Q: What surface of the target, a molybdate ABC transporter substrate-binding protein from Pseudomonadota, does this 67-residue minibinder cover?

Target: MDVFVSADEAFMDKGVKEGVILPATRLDLVSNRVVVIVPADSPLSMDSLASLAQPGVKRIAFGNPAMPNAKYAEMAIKAAGLWGQLQPKFVLCATVVQSLNYVAQGDVDAGFVFATDAATAPGKVKVAFTVPVREPIVYPVAEVAKAPHPQLAEAFIAYLLSPDGQAIFHHYGFLPPPGAR

Starting binder: MRLNVLIQAPSLEEAVRRFVLAFQDNFGRRPSPDTGMRITIDFTDADGDRRVSAEEAAALLRRSERQ

Computed backbone of the complex, before any changes:
Amino acid sequence: MDVFVSADEAFMDKGVKEGVILPATRLDLVSNRVVVIVPADSPLSMDSLASLAQPGVKRIAFGNPAMPNAKYAEMAIKAAGLWGQLQPKFVLCATVVQSLNYVAQGDVDAGFVFATDAATAPGKVKVAFTVPVREPIVYPVAEVAKAPHPQLAEAFIAYLLSPDGQAIFHHYGFLPPPGAR
Amino acid sequence: MRLNVLIQAPSLEEAVRRFVLAFQDNFGRRPSPDTGMRITIDFTDADGDRRVSAEEAAALLRRSERQ
Repeated sequence: MDVFVSADEAFMDKGVKEGVILPATRLDLVSNRVVVIVPADSPLSMDSLASLAQPGVKRIAFGNPAMPNAKYAEMAIKAAGLWGQLQPKFVLCATVVQSLNYVAQGDVDAGFVFATDAATAPGKVKVAFTVPVREPIVYPVAEVAKAPHPQLAEAFIAYLLSPDGQAIFHHYGFLPPPGAR
Repeated sequence: MRLNVLIQAPSLEEAVRRFVLAFQDNFGRRPSPDTGMRITIDFTDADGDRRVSAEEAAALLRRSERQ
């Protein structure tokens, strides 16, 4: 059986336009969030983007601007009017692993990652706060057009959306889709 | 970018675990803009030697409904 998952709604829209998926089966599967992480033993109080401007925050790990987490973070910082204050503090990181290591080792005071990234380093970093993003970070799923066993694909997607399936995703730092109960 | 992923597993539980790991590796840990995955799931016998029939696969999925 075959299912299609997408990194965002826009790429799934492309799959619909190209006839790759069955549009009526399209559902939001899980969501993510951009977070600010700090060293697990950080003494700094941080609860918002504005608190990153405090003098005790000197260096902030920031990803490649083309990466989705960095794009969401940049948009949020600019929407808050804080880009000019925070950009001089950025230490550019080539990978999320580099960002996590810099924060875990205390080489920077804070960093921007996805919640799913932070979940890979338990006890080494802590989440200080969730970055407010204008649009939810949502991963859609659908059945593949003309694939064999469409009823099996439907049942598998239903399991992924069940409480048991969602609990497995939650272990890796994913959240339920918006509007889920 | 479109990725093709094959998951072969002897149970629903293992298929879901491998599905979520592929999801984390490609969407959670290594963000790739404009990316989608076509994931093919084949159930096998316990030893991984034989693909099970559609009827056997349906039975595995129906068992999950009782949980």

A: The binder's second strand pairs with the target's backbone from Met1 to Ala7, while its helices cover a hydrophobic patch including the target's Phe156, Tyr159 and Phe169. A binder loop reaches toward the target's Pro68 and Tyr139. All structures, and all verdicts on whether binding rises, falls or holds, are computed rather than measured.

Q: Estimate how glutamine in place of Phe27 and valine in place of Asp34 affect binding.

A: They likely maintain it, so the starting binder remains the running best. Gln27 trades packing on the target's Val5, Ser6, Ala7 and Tyr139 for a hydrogen bond to Tyr139. Val34 removes a like charge near the target's Asp8 but leaves Phe11. Gains and losses may cancel.

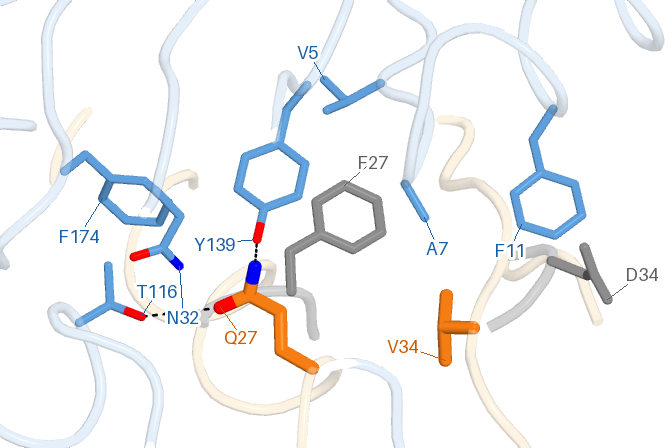
Glutamine in place of Phe27 and valine in place of Asp34 near the target's Tyr139 and Phe11, with old side chains gray, new ones orange and target residues blue. In every panel, a dashed line is a polar contact in that particular model; the description keeps to bonds found in a majority of the models.

Q: Which way would binding move with methionine in place of Leu21, histidine in place of Arg29, leucine in place of Ile41 and methionine in place of Ala57?

A: Downward, by prediction. Met21 and Leu41 keep their partners, His29 hydrogen-bonds to the target's Asp117, and Met57 reaches its Leu152. However, the binder's Phe43 and Leu61 lose the target's Met1 and Phe156, respectively, suggesting disturbed packing.

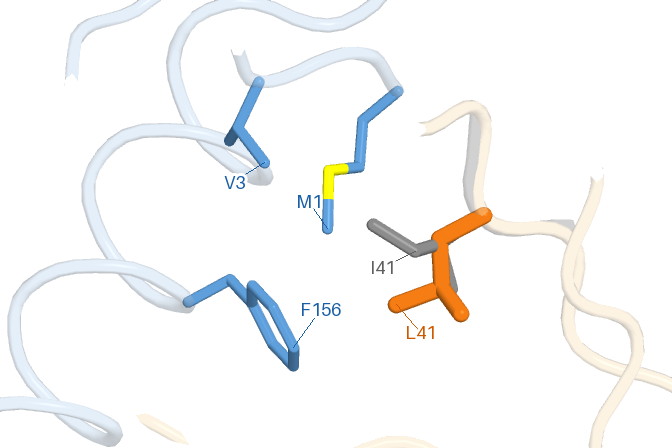
Leucine in place of Ile41, with the target's Met1, Val3 and Phe156.

Q: How would phenylalanine in place of Ile41 and isoleucine in place of Ser64 affect recognition?

A: Predicted recognition suffers badly. Residue 41 still meets the target's Met1 and Phe156, and residue 64 its Tyr159. Both side chains grow, so crowding is possible, but the contacts don't explain the drop.

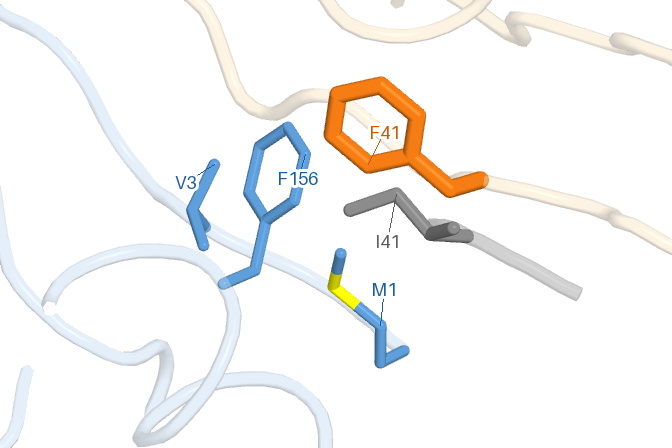
Phenylalanine in place of Ile41, with the target's Met1, Val3 and Phe156.

Q: Is a mutant with leucine in place of Arg38 and histidine in place of Ile39 worse than the running best?

A: Yes, it is predicted to be far worse. Leu38 still touches the target's Val144 but cannot form arginine's salt bridge with Asp2. His39 preserves strand pairing while putting a polar ring against the target's Val5. Either could be costly.

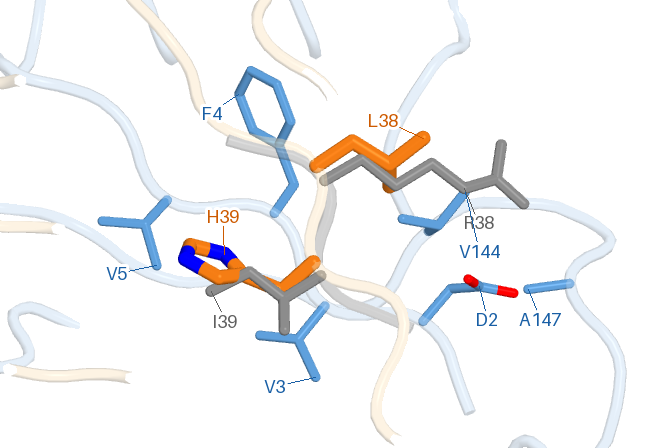
Leucine in place of Arg38 and histidine in place of Ile39, with the target's Asp2, Val5 and Val144.

Q: Would valine in place of Ala15, glutamine in place of Phe19, aspartate in place of Phe23 and serine in place of Asp42 disrupt binding?

A: Yes, severely in the prediction, which finds no reliable placement for the binder. The two phenylalanines cover the target's Val5, Leu29, Phe169 and their neighbours, a greasy surface that probably rejects polar replacements. Ala15 and Asp42 only graze the target.

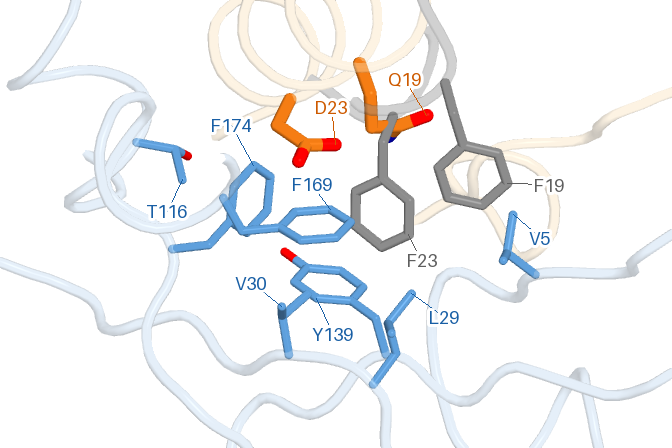
Aspartate in place of Phe23 and glutamine in place of Phe19, laid onto the earlier pose near the target's Val5, Leu29 and Phe169.

Q: What would you expect from valine in place of Ala15 with methionine in place of Pro33?

A: Expect stronger binding; this mutant becomes the running best. Val15 rests on the target's Phe156, and Met33 on its Pro68, Lys71 and Tyr72, where the old residues make only glancing contact. Either may help by burying more surface.

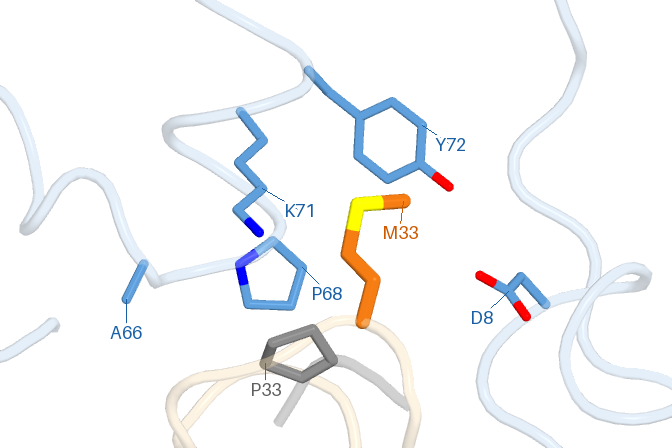
Methionine in place of Pro33, with the target's Pro68, Lys71 and Tyr72.

Q: Estimate the effect of methionine in place of Phe23, histidine in place of Gly28, aspartate in place of Met33 and alanine in place of Ser64.

A: They likely improve binding, and all four carry forward. Unlike glycine, His28 nestles against the target's Phe114 and Phe174 and hydrogen-bonds to Asn32, Thr116 and Tyr139. Asp33 exchanges packing for a salt bridge with the target's Lys71. Met23 covers less than phenylalanine, and Ala64 stays on the target's Tyr159. The credit cannot be divided.

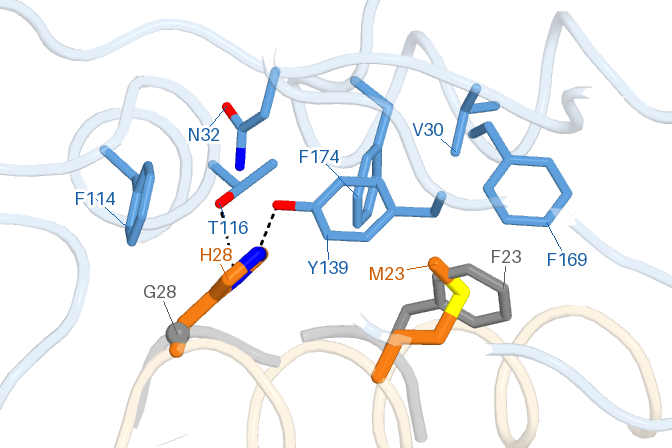
Methionine in place of Phe23 and histidine in place of Gly28, with the target's Phe114, Thr116 and Tyr139.

Q: In what direction would leucine in place of His28, alanine in place of Thr40, leucine in place of Ala54 and phenylalanine in place of Leu61 move binding?

A: Sharply downward, in the model. Leu28 cannot make histidine's hydrogen bonds, and Ala40 loses threonine's bond to the target's Asp2. Leu54 and Phe61 both gain the target's Leu152, which apparently fails to compensate.

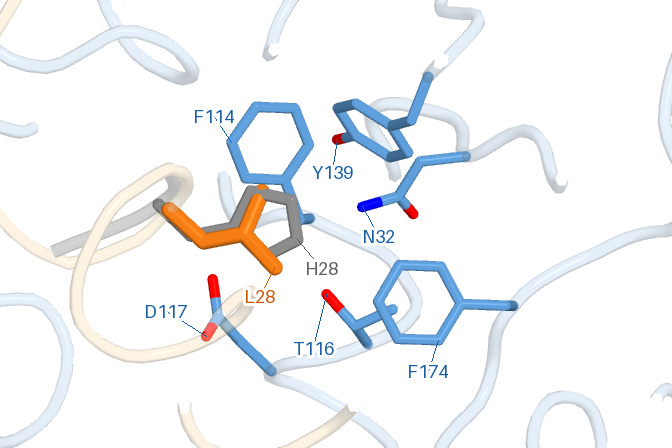
Leucine in place of His28, with the target's Asn32, Thr116 and Tyr139.

Q: Could you explain what isoleucine in place of Ala58 does to recognition?

A: Predicted recognition suffers. Alanine only brushes the target's Leu152, whereas isoleucine presses on it and Gln151. The added contacts don't explain the loss, though a branched side chain may suit this binder helix less well.

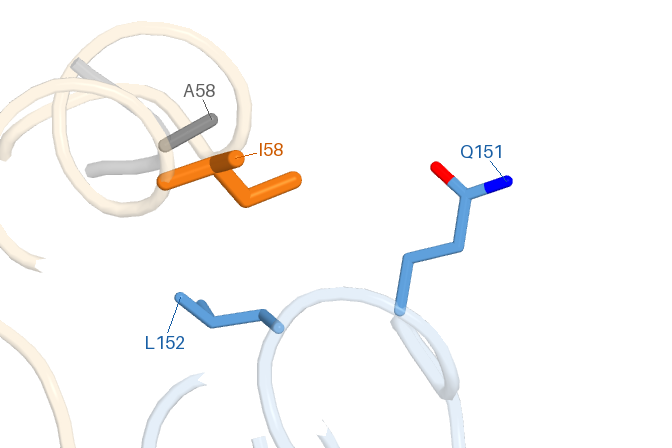
Isoleucine in place of Ala58, with the target's Gln151 and Leu152.

Q: Is a mutant with phenylalanine in place of Leu12 and phenylalanine in place of Gln24 worse than the running best?

A: Yes, worse by prediction. Phe12 keeps leucine's partners. Phe24 reaches the target's Thr120 but gives up glutamine's hydrogen bond to the Thr116 backbone, suggesting this spot prefers a polar side chain.

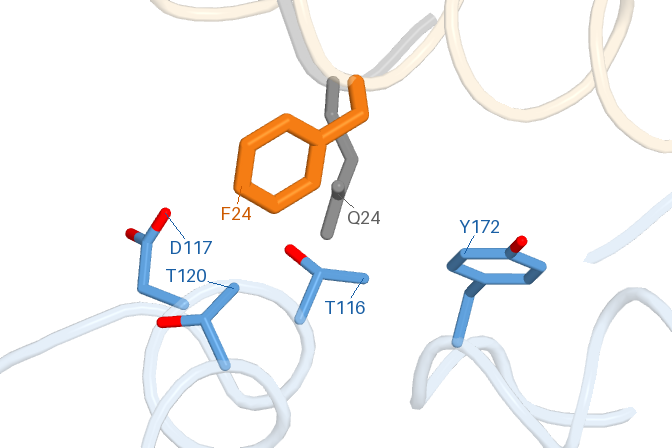
Phenylalanine in place of Gln24, with the target's Thr116 and Thr120.

Q: Would leucine in place of Met37 disrupt binding?

A: No, it is predicted to enhance binding, giving a new running best. Both residues pair with the target's Val5 and lie against it. The binder's Met23 gains the target's Leu29 and Phe169, although His28 loses two hydrogen bonds. Leucine may let the hydrophobic core settle better.

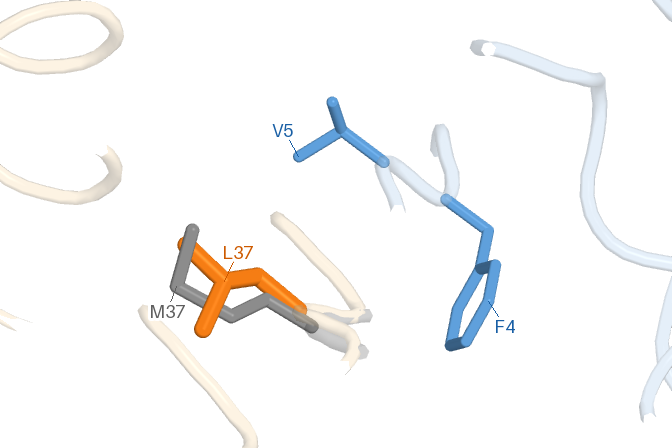
Leucine in place of Met37, with the target's Phe4 and Val5.

Q: What would you expect from valine in place of Thr35 and alanine in place of Gly36?

A: Expect roughly unchanged binding, so neither is kept. Val35 retains the backbone bond to the target's Ala7. Ala36 leans on its Phe4, Ser6 and Phe11, which glycine only skims, without evident net benefit.

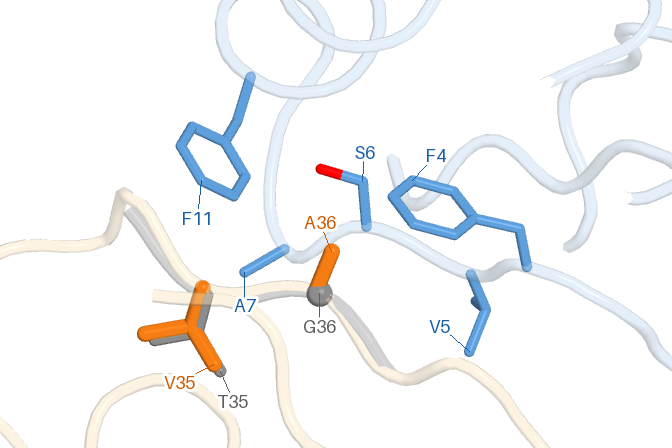
Valine in place of Thr35 and alanine in place of Gly36, with the target's Phe4, Ala7 and Phe11.

Q: Estimate the effect of valine in place of Thr35 with valine in place of Ile39.

A: They likely maintain binding, and the running best stands. The backbone bonds to the target's Ala7 and Val3 survive, plausibly because valine, like both old residues, is beta-branched and suits a strand.

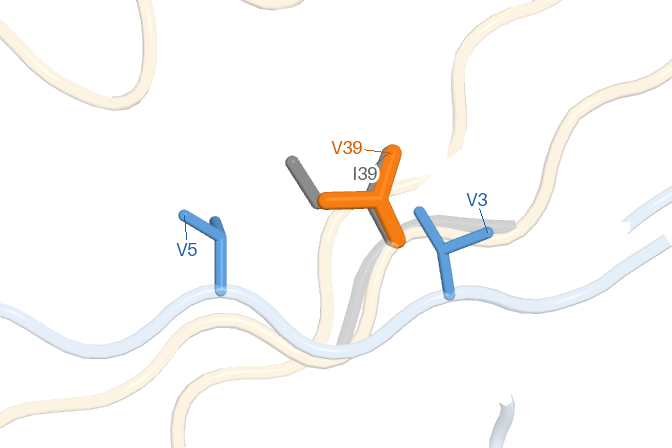
Valine in place of Ile39, with the target's Val3 and Val5.

Q: Which way would phenylalanine in place of Met23 and isoleucine in place of Leu37 move binding?

A: Far downward, by prediction. Phe23 misses the target's Leu29 and Phe169, Ile37 loses side-chain contact with its Val5, and the binder's Arg2 loses its salt bridge to the target's Glu18. Phe23 fits the starting design, so the trouble may be Ile37 or the combination.

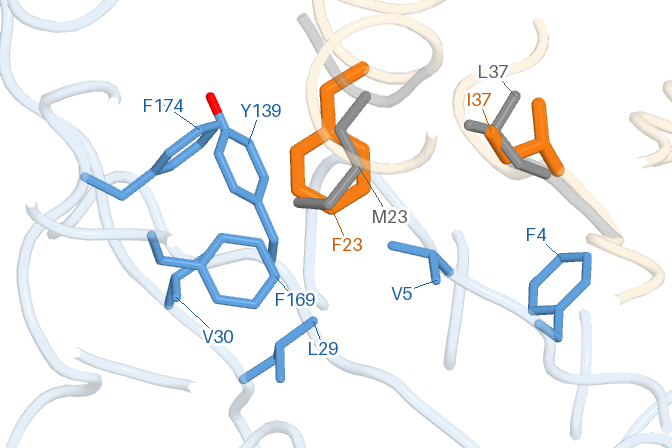
Phenylalanine in place of Met23 and isoleucine in place of Leu37, with the target's Val5, Leu29 and Phe169.

Q: How does alanine in place of Gly36, alone, affect recognition?

A: Predicted recognition suffers. The methyl group again meets the target's Phe4, Ser6 and Phe11, but the binder's loop loses contacts with the target's Pro68 and Lys71. The cost may depend on context, since the mutant that also carries Val35 holds level.

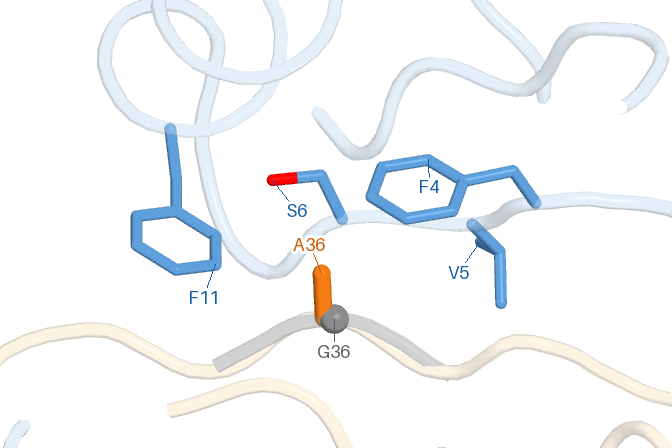
Alanine in place of Gly36, with the target's Phe4, Ser6 and Phe11.

Q: Is a mutant with arginine in place of His28 and alanine in place of Gly36 worse than the running best?

A: Yes, it is predicted to be worse. Arg28 leaves the target's Phe114 and Tyr139 for a salt bridge with Asp117, which the binder's Arg29 loses. Ala36 keeps the contacts just described and is unfavorable alone, so arginine's share is unclear.

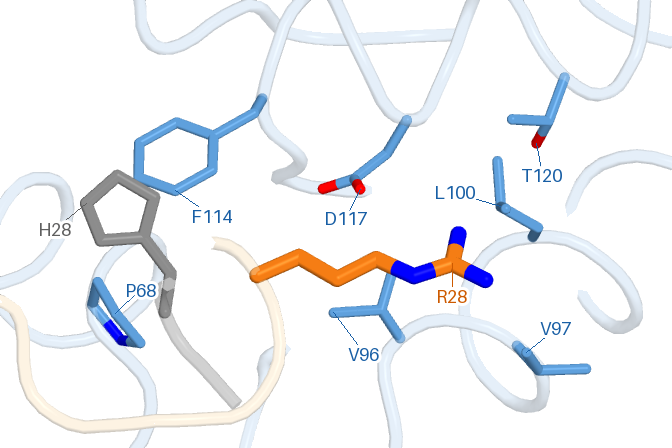
Arginine in place of His28, with the target's Pro68, Phe114 and Asp117.

Q: Which design is best overall?

A: The mutant that introduces Leu37, predicted to bind far better than the start, with a confidently modelled interface. It also carries Val15, Met23, His28, Asp33 and Ala64.

Final binder: MRLNVLIQAPSLEEVVRRFVLAMQDNFHRRPSDDTGLRITIDFTDADGDRRVSAEEAAALLRRAERQ

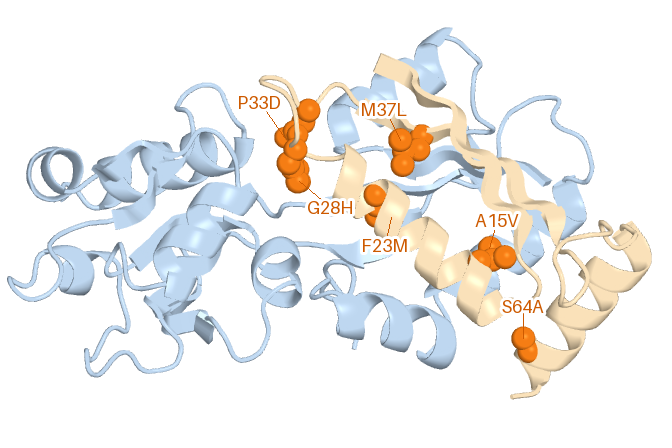
The final complex, target pale blue and binder pale orange, with side chains that differ from the start as orange spheres.

Q: What does this target want from a binder?

A: The predictions favor a binder strand paired through positions 35, 37, 39 and 41, with leucine at 37, isoleucine or valine at 39, and isoleucine at 41. They favor hydrophobic binder residues at 12, 15, 16, 19, 20, 23 and 61, covering the target from Val5 across Phe156 to Phe174.

Around that core, they favor polar partners: the binder's Arg38 and Thr40 for the target's Asp2, Gln24 for its Thr116 backbone, and His28 for its Tyr139. They disfavor polar residues at binder positions 19 and 23, extra bulk at 58 and, in most mutants, alanine at 36. Many of these preferences rest on grouped changes, and added contact alone does not reliably improve predicted binding.